Interviewer: The target is a DUF1266 domain-containing protein from Streptococcus.

Target sequence: MKDIRSGEANIDDQAVYDDIVHNLIAHYQYTDVELGKIQTLKAWNYDRLVNLLRYAYVAKYISEQEMWTAIDQAIVGAKRHYHNWRQYFAAVLLGRSLGWGGDFESNRIVAMKLLNNPNSIYKQYPF

Starting minibinder: DLREIFEDFDIGFDSRKDIVRLFKRLFRKVGEGKRKLLIKAFKQYFPPDEFDEIMEEVLEDEDDE

Modelled complex:
Amino acid sequence: MKDIRSGEANIDDQAVYDDIVHNLIAHYQYTDVELGKIQTLKAWNYDRLVNLLRYAYVAKYISEQEMWTAIDQAIVGAKRHYHNWRQYFAAVLLGRSLGWGGDFESNRIVAMKLLNNPNSIYKQYPF
Amino acid sequence: DLREIFEDFDIGFDSRKDIVRLFKRLFRKVGEGKRKLLIKAFKQYFPPDEFDEIMEEVLEDEDDE
Repeated sequence: MKDIRSGEANIDDQAVYDDIVHNLIAHYQYTDVELGKIQTLKAWNYDRLVNLLRYAYVAKYISEQEMWTAIDQAIVGAKRHYHNWRQYFAAVLLGRSLGWGGDFESNRIVAMKLLNNPNSIYKQYPF
Repeated sequence: DLREIFEDFDIGFDSRKDIVRLFKRLFRKVGEGKRKLLIKAFKQYFPPDEFDEIMEEVLEDEDDE
């Protein structure tokens, strides 16, 4: 995070970061101040953990109770780094976009899922 | 059962290590016939370089035998 915000990141990572931030401000009513409070992109790891737990349940490798117990603990971990769902979802999109590369349009479907219609699993957890 | 998947319930998760622990437990649990399907499912969530690191961690315990 520090390297990205100071302009010391490599040019491809900087371009991805700047594009995502621009679009979050322009289209999802984020502010520079709000986005500047994000200290970690671990949110993407938490999101992937939650999705993999849901997969394991659907594939019948774990029970529903096992899935929810583990998701509860992932959310407790995420709350150590984030203050609200808006901050968490922005960090997920940033982390994912930097990890895979590409511009906002390449990640548009993911952004719509995170920012427009958070699935019911996250709506069950007030921040 | 969940204690076997998540060893540090009291601390909350480092999400990277928890992903590796989940993969390890499932990799050992599903018999060898389904391991390729499990790998394919997990691989879609990670860039190739990151997935290679995760697979190295998952397989380390098999080499300890």

All structures and binding outcomes here are computational predictions, with nothing measured in an assay.

The first variant is L2N/K29L. Binder L2 grazes target E66, and binder K29 hydrogen-bonds to the backbone of target Y61. What happens?

Designer: The pair is predicted to be harmless but no help, so the starting design remains the incumbent. The pose shifts, N2 finds no steady partner, L29 rests against target Y61, and binder F42 picks up target Y55. New packing may offset the lost hydrogen bond.

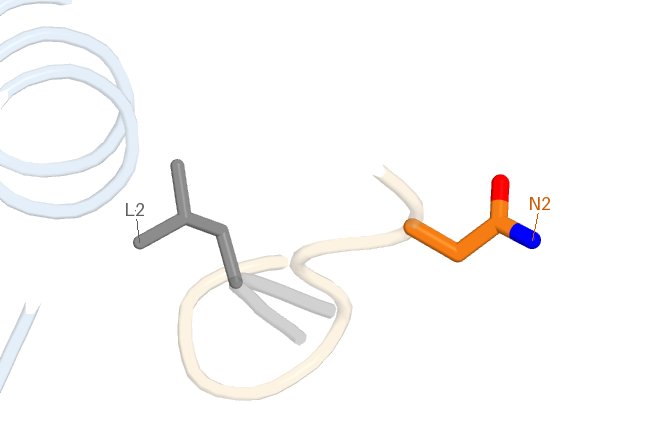
L2N with the old binder laid onto the new pose, old side chain gray and new orange; target residues are blue in close-ups, though none is near enough here. Each close-up shows one of several predicted models, with close polar atoms joined by dashes; only those that persist from model to model count as bonds in the text.

Interviewer: What about L38M/F42W? Both sit in the binder's second helix, L38 against target Y61 and F42 against target L52.

Designer: This is expected to be a much weaker binder, and it is dropped. M38 and W42 keep the same partners, so the contacts don't explain the loss. A flexible methionine or a bulkier ring may simply fit less well.

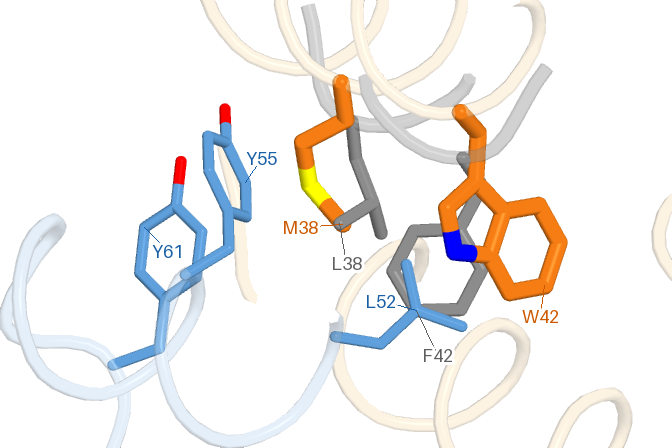
L38M/F42W beside target L52, Y55 and Y61.

Interviewer: S15Q/L26Y changes the first helix. S15 lies against target N45 and Y46, while L26 only brushes target A56, Y61 and I62.

Designer: It is predicted to diminish binding sharply, and the incumbent stays. No reliable pose emerges, so there are no new contacts to read. Both replacements are larger, and either could crowd the helix against the target.

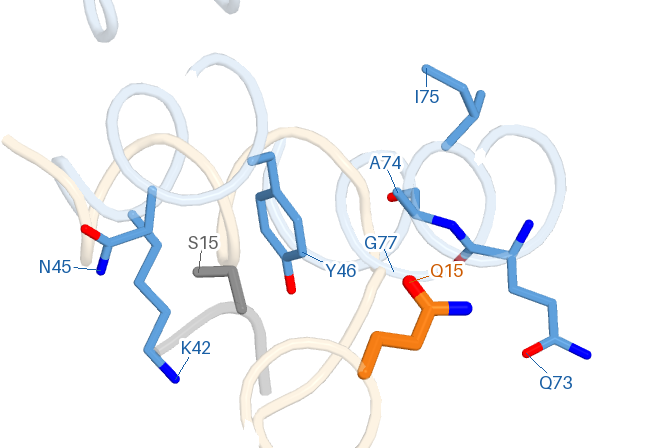
S15Q near target K42, N45 and Y46, with the variant laid onto the earlier design's pose.

Interviewer: And S15Q/E50D? Alongside that serine by target N45 and Y46, it changes E50 in the third helix, which forms a salt bridge with target R48.

Designer: These mutations are predicted to be very harmful and are discarded. The binder's placement is again uncertain. Aspartate keeps the charge but may fall short of the arginine. The glutamine shared by both variants is also suspect, though it never appears alone.

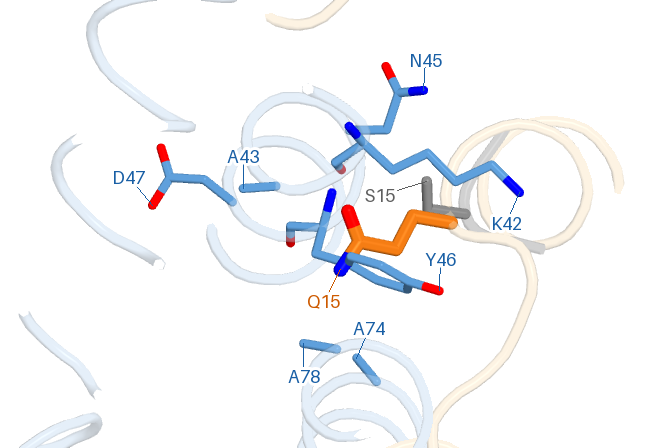
S15Q near target N45, Y46 and D47, with the variant laid onto the earlier design's pose.

Interviewer: In R16S/L37I, first-helix R16 makes slight contact with target N45, as second-helix L37 does with target Y55. How does it fare?

Designer: Predicted binding falls steeply, with no dependable pose, so neither is kept. Such light contacts hardly account for that. Serine and isoleucine both favor helices less than the residues they replace, which might unsettle the binder.

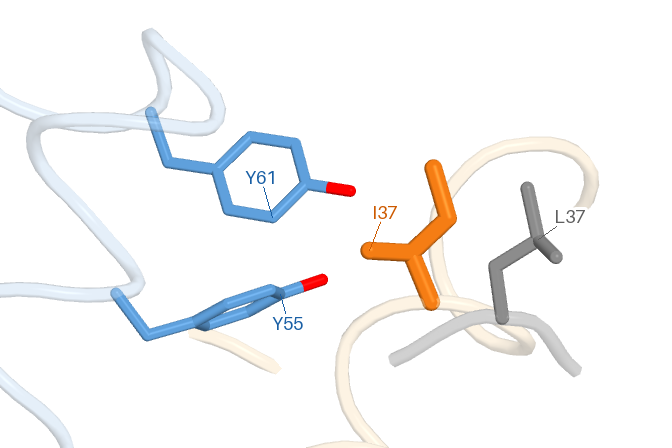
L37I near target Y55 and Y61, with the variant laid onto the earlier design's pose.

Interviewer: L2F/L38V changes the loop leucine skimming target E66 and the helical leucine resting on target Y61.

Designer: A far weaker binder is expected, and the incumbent holds. The complex has no trustworthy arrangement. Valine is shorter and branches near the backbone, so it may meet the tyrosine poorly, but the phenylalanine could also be responsible.

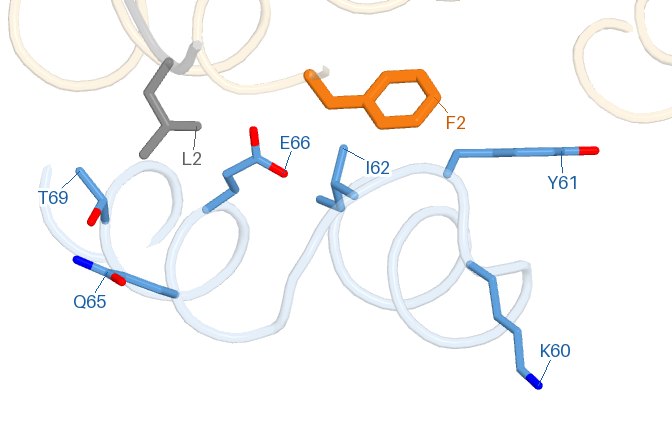
L2F near target Y61, I62 and E66, with the variant laid onto the earlier design's pose.

Interviewer: What of I19V/V30M? I19, in the first helix, contacts target N45 and L49, and V30, in the following loop, contacts target Y61.

Designer: Together they are predicted to be strongly harmful, so they are set aside. The pose is too uncertain to interpret. Trimming the isoleucine could leave a gap over target L49, or methionine could be too long for the loop position.

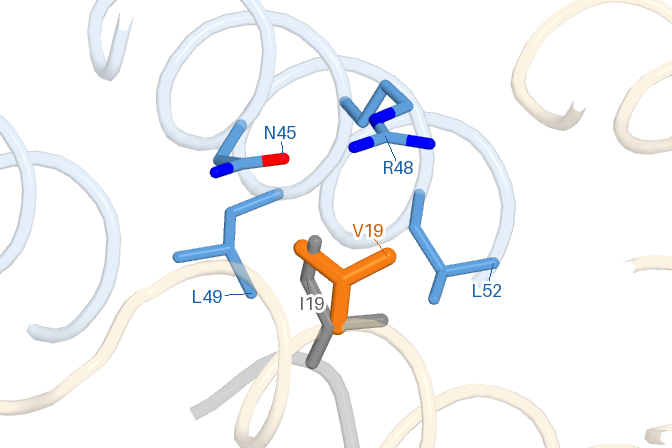
I19V beside target N45, R48, L49 and L52.

Interviewer: G12N/E50K alters a loop glycine just within reach of target R80, plus the glutamate paired with target R48.

Designer: The variant is predicted to diminish binding greatly and is not kept. It settles into no convincing pose. Lysine would put a positive charge beside the arginine, so repulsion is plausible, although the asparagine's share is unknown.

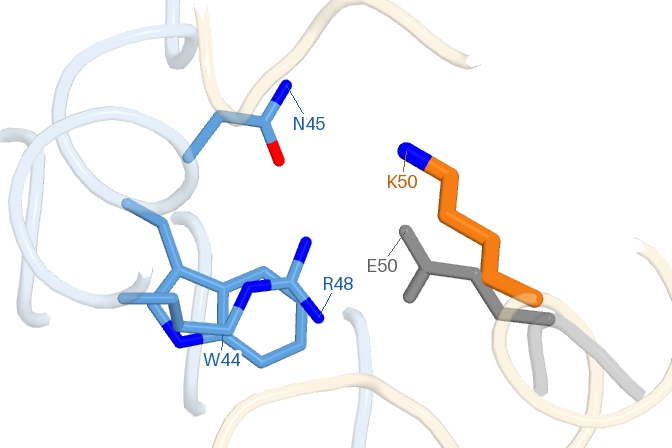
E50K near target W44, N45 and R48, with the variant laid onto the earlier design's pose.

Interviewer: How about L2I/P47G? L2 grazes target E66, and P47, in the loop after the second helix, nestles against target W44, G99 and W100.

Designer: It is expected to be a much weaker binder, leaving the incumbent in place. Its pose is unresolved. Glycine removes the ring that meets those tryptophans and loosens the loop, a likelier cause than the modest change at position 2.

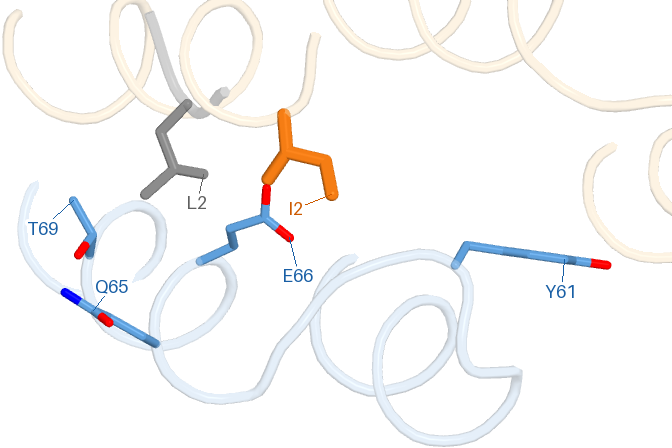
L2I near target Y61, Q65 and E66, with the variant laid onto the earlier design's pose.

Interviewer: Now F13A/L38E. Loop residue F13 leans on target Q73 and has a backbone hydrogen bond with target Y46. L38 covers target Y61.

Designer: The prediction is very harmful, with no credible pose, and both are dropped. Alanine gives up an aromatic surface, while glutamate brings charge to a hydrophobic contact. Either could be costly.

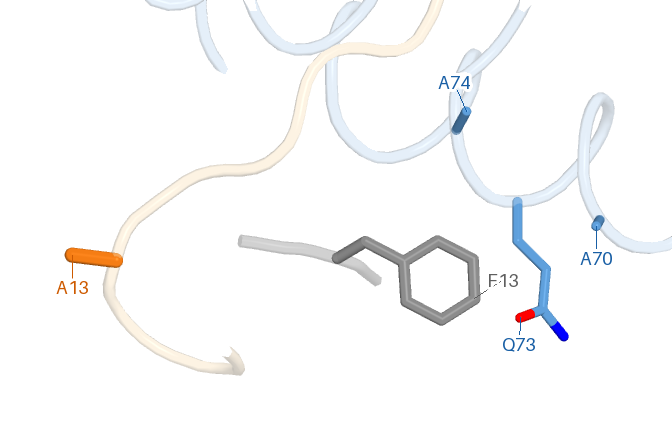
F13A near target A70, Q73 and A74, with the variant laid onto the earlier design's pose.

Interviewer: F6M/F9H replaces two phenylalanines in the opening loop, which touch target A70 and Q73 respectively.

Designer: This is predicted to diminish binding, so the starting design stays. The pose moves: M6 just reaches target D13, and H9 has no stable contact. Binder L2 now meets target D13, and binder I5 meets target Y17 and L41. The replacements may be less able to anchor the loop at its original patch.

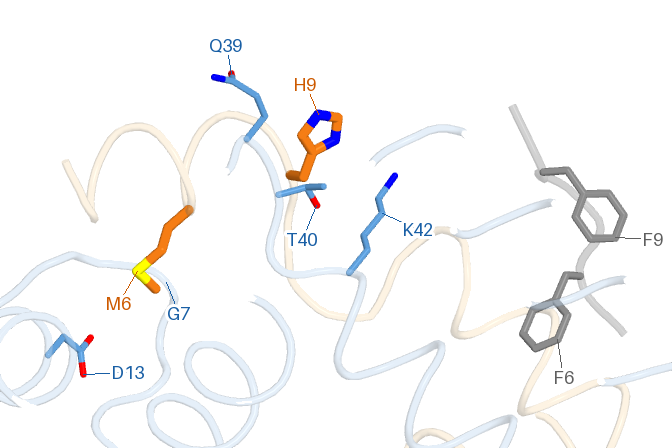
F6M/F9H near target D13, Q39, T40 and K42, with the old binder laid onto the new pose.

Interviewer: In R16F/A41G, R16 brushes target N45, and A41, in the second helix, sits against target Y55. What is the result?

Designer: The pair is predicted to boost binding and becomes the incumbent. F16 packs against target N45. G41 all but loses target Y55, which binder F42 now engages. Removing the methyl group may make room for that ring, or the new phenylalanine may help; their effects aren't separated.

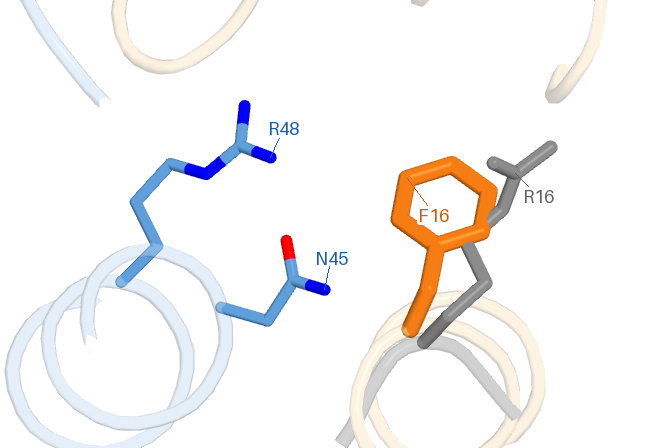
R16F beside target N45 and R48.

Interviewer: On that background comes I11Q/S15P. Loop residue I11 contacts target Q73, and S15 lies on target N45 and Y46, now hydrogen-bonding to N45.

Designer: A stronger binder is expected, and both mutations carry forward. In a shifted pose, Q11 has a backbone hydrogen bond with target R80, P15 fits against target K42, N45 and Y46, and binder I19 adds target R48. Compact proline often suits the start of a helix and may fit where glutamine does not, though Q11 could share the credit.

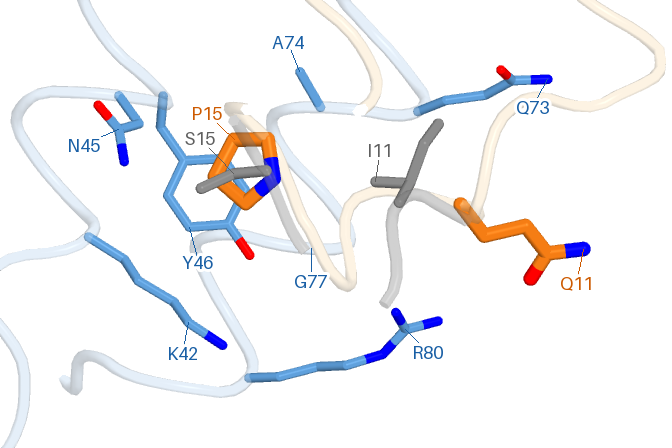
I11Q/S15P among target K42, N45, Y46, Q73 and R80.

Interviewer: What does D1R/G12Y do? Terminal D1 sits near the like charge of target E66, and G12 now has a backbone hydrogen bond with target Y46.

Designer: It is predicted to be harmless, with no real gain, so the incumbent stands. The pose shifts and R1 has no lasting partner. Y12 keeps the hydrogen bond and meets target Q73 and G77, while binder F9 reaches target R80. Apparently neither the charge reversal nor the added packing yields a net benefit.

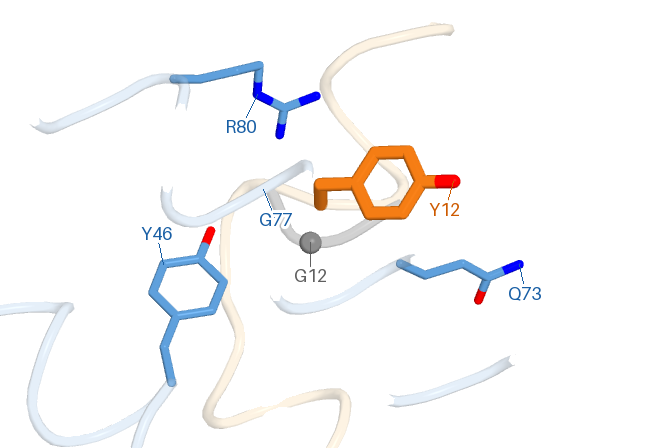
G12Y beside target Y46, Q73, G77 and R80.

Interviewer: Consider L2F/Y45I. L2 now rests on target I62. Y45, in the second helix, covers target N51 and L52 and has a backbone hydrogen bond with target R48.

Designer: These are predicted to diminish binding severely and are not retained. F2 lies against target E66. I45 keeps the hydrogen bond and contacts target R48 and L52, but loses N51. The tyrosine's broad ring may matter, although L2F also appears in an earlier variant with a large predicted loss.

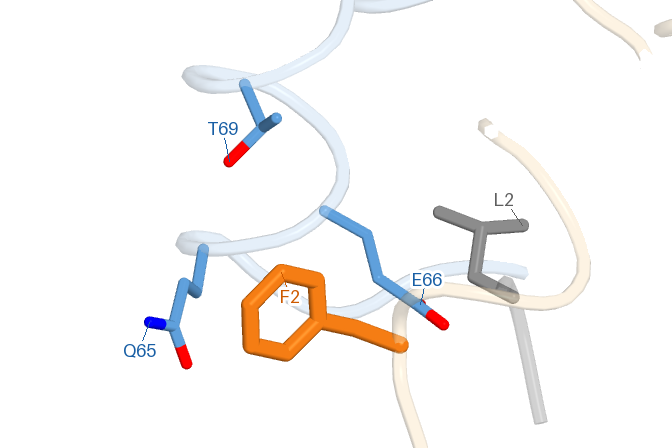
L2F near target Q65, E66 and T69, with the old binder laid onto the new pose.

Interviewer: And L2R/F16S? L2 touches target I62, while F16 touches target R5 and N45.

Designer: Predicted binding is essentially unchanged, and the incumbent remains. R2 has no consistent contact, S16 only skims target N45, and binder I5 gains target E66. This suggests that the ring at 16 is dispensable here, and that serine alone may not explain the result for R16S/L37I.

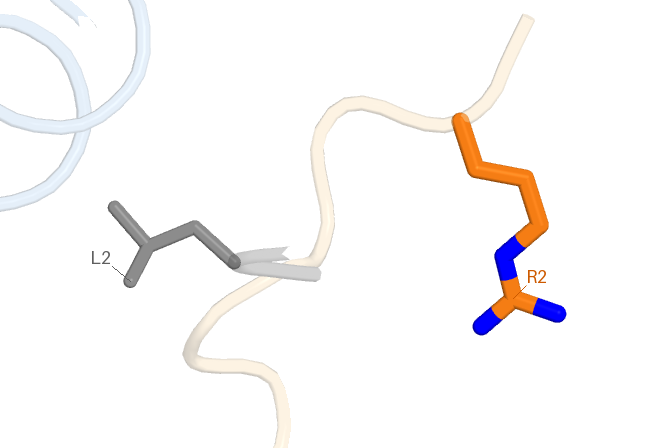
L2R with the old binder laid onto the new pose, and no target residue near enough to draw.

Interviewer: F9L/V30A changes two loop residues. F9 has no steady target contact in the incumbent, and V30 rests on target Y61.

Designer: This variant is predicted to be helpful and takes over as incumbent. L9 tucks against target L49, Q73 and A74, while A30 loses contact. Binder F6 gains target L49 and a backbone hydrogen bond with Q73, and binder D10 also meets target Q73. Binder P15 lets go of target K42, and binder I19 and L22 leave target L52. Leucine may seat the loop better than the larger ring, though alanine could contribute.

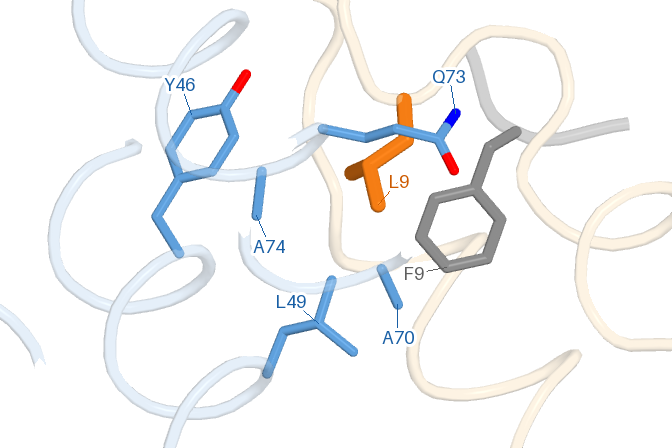
F9L among target Y46, L49, A70, Q73 and A74, with the old binder laid onto the new pose.

Interviewer: What about D14E/Y45K? Loop residue D14 contacts target K42 and hydrogen-bonds to target N45. Binder Y45 still covers target N51 and L52, with its backbone hydrogen bond to target R48.

Designer: It is expected to be a far weaker binder and is dropped. E14 holds no steady contact, and K45 keeps only target N51. Binder L22 regains target L52, but binder F6 loses target L49, and both F6 and L9 part from target Q73. Glutamate may be too long for the aspartate's site, and lysine may replace the ring poorly beside a positive arginine.

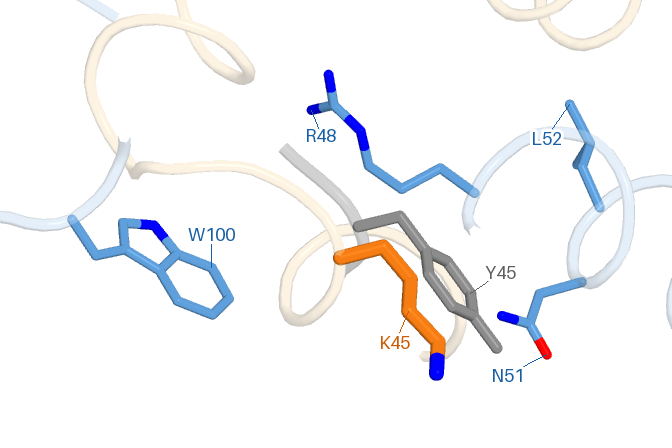
Y45K beside target R48, N51, L52 and W100.

Interviewer: Which design is best overall, and what does this target want?

Designer: The best combines F9L/I11Q/S15P/R16F/V30A/A41G. It is expected to be a much stronger binder than the start, and its interface is predicted with confidence.

Final sequence: DLREIFEDLDQGFDPFKDIVRLFKRLFRKAGEGKRKLLIKGFKQYFPPDEFDEIMEEVLEDEDDE

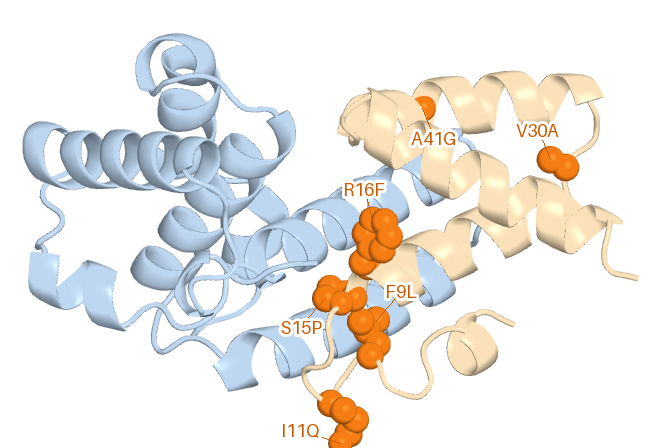
The whole final complex, with the target pale blue, the binder pale orange and side chains that differ from the start as orange spheres.

Designer: The predictions favor hydrophobic coverage of target L49, L52 and L53, supplied by binder F6, L9, I19, L22, F42 and F46. They also favor leucine at binder 38 against target Y61, tyrosine at 45 over target N51 and L52, and proline at 47 against target W44 and W100.

Around that packing, the favored design has a compact proline at binder 15 against target N45 and Y46, a short aspartate at 14 by target K42 and N45, and glutamate at 50 for target R48. Its opening loop adds backbone hydrogen bonds with target Y46, Q73 and R80. Binder positions 1, 2, 12 and 16 tolerate some changes.

The predictions argue against replacing L38, Y45, P47 or E50, lengthening position 15 to glutamine, or placing positive charge near target R48. Since every variant changes two residues, these preferences for individual positions remain inferences.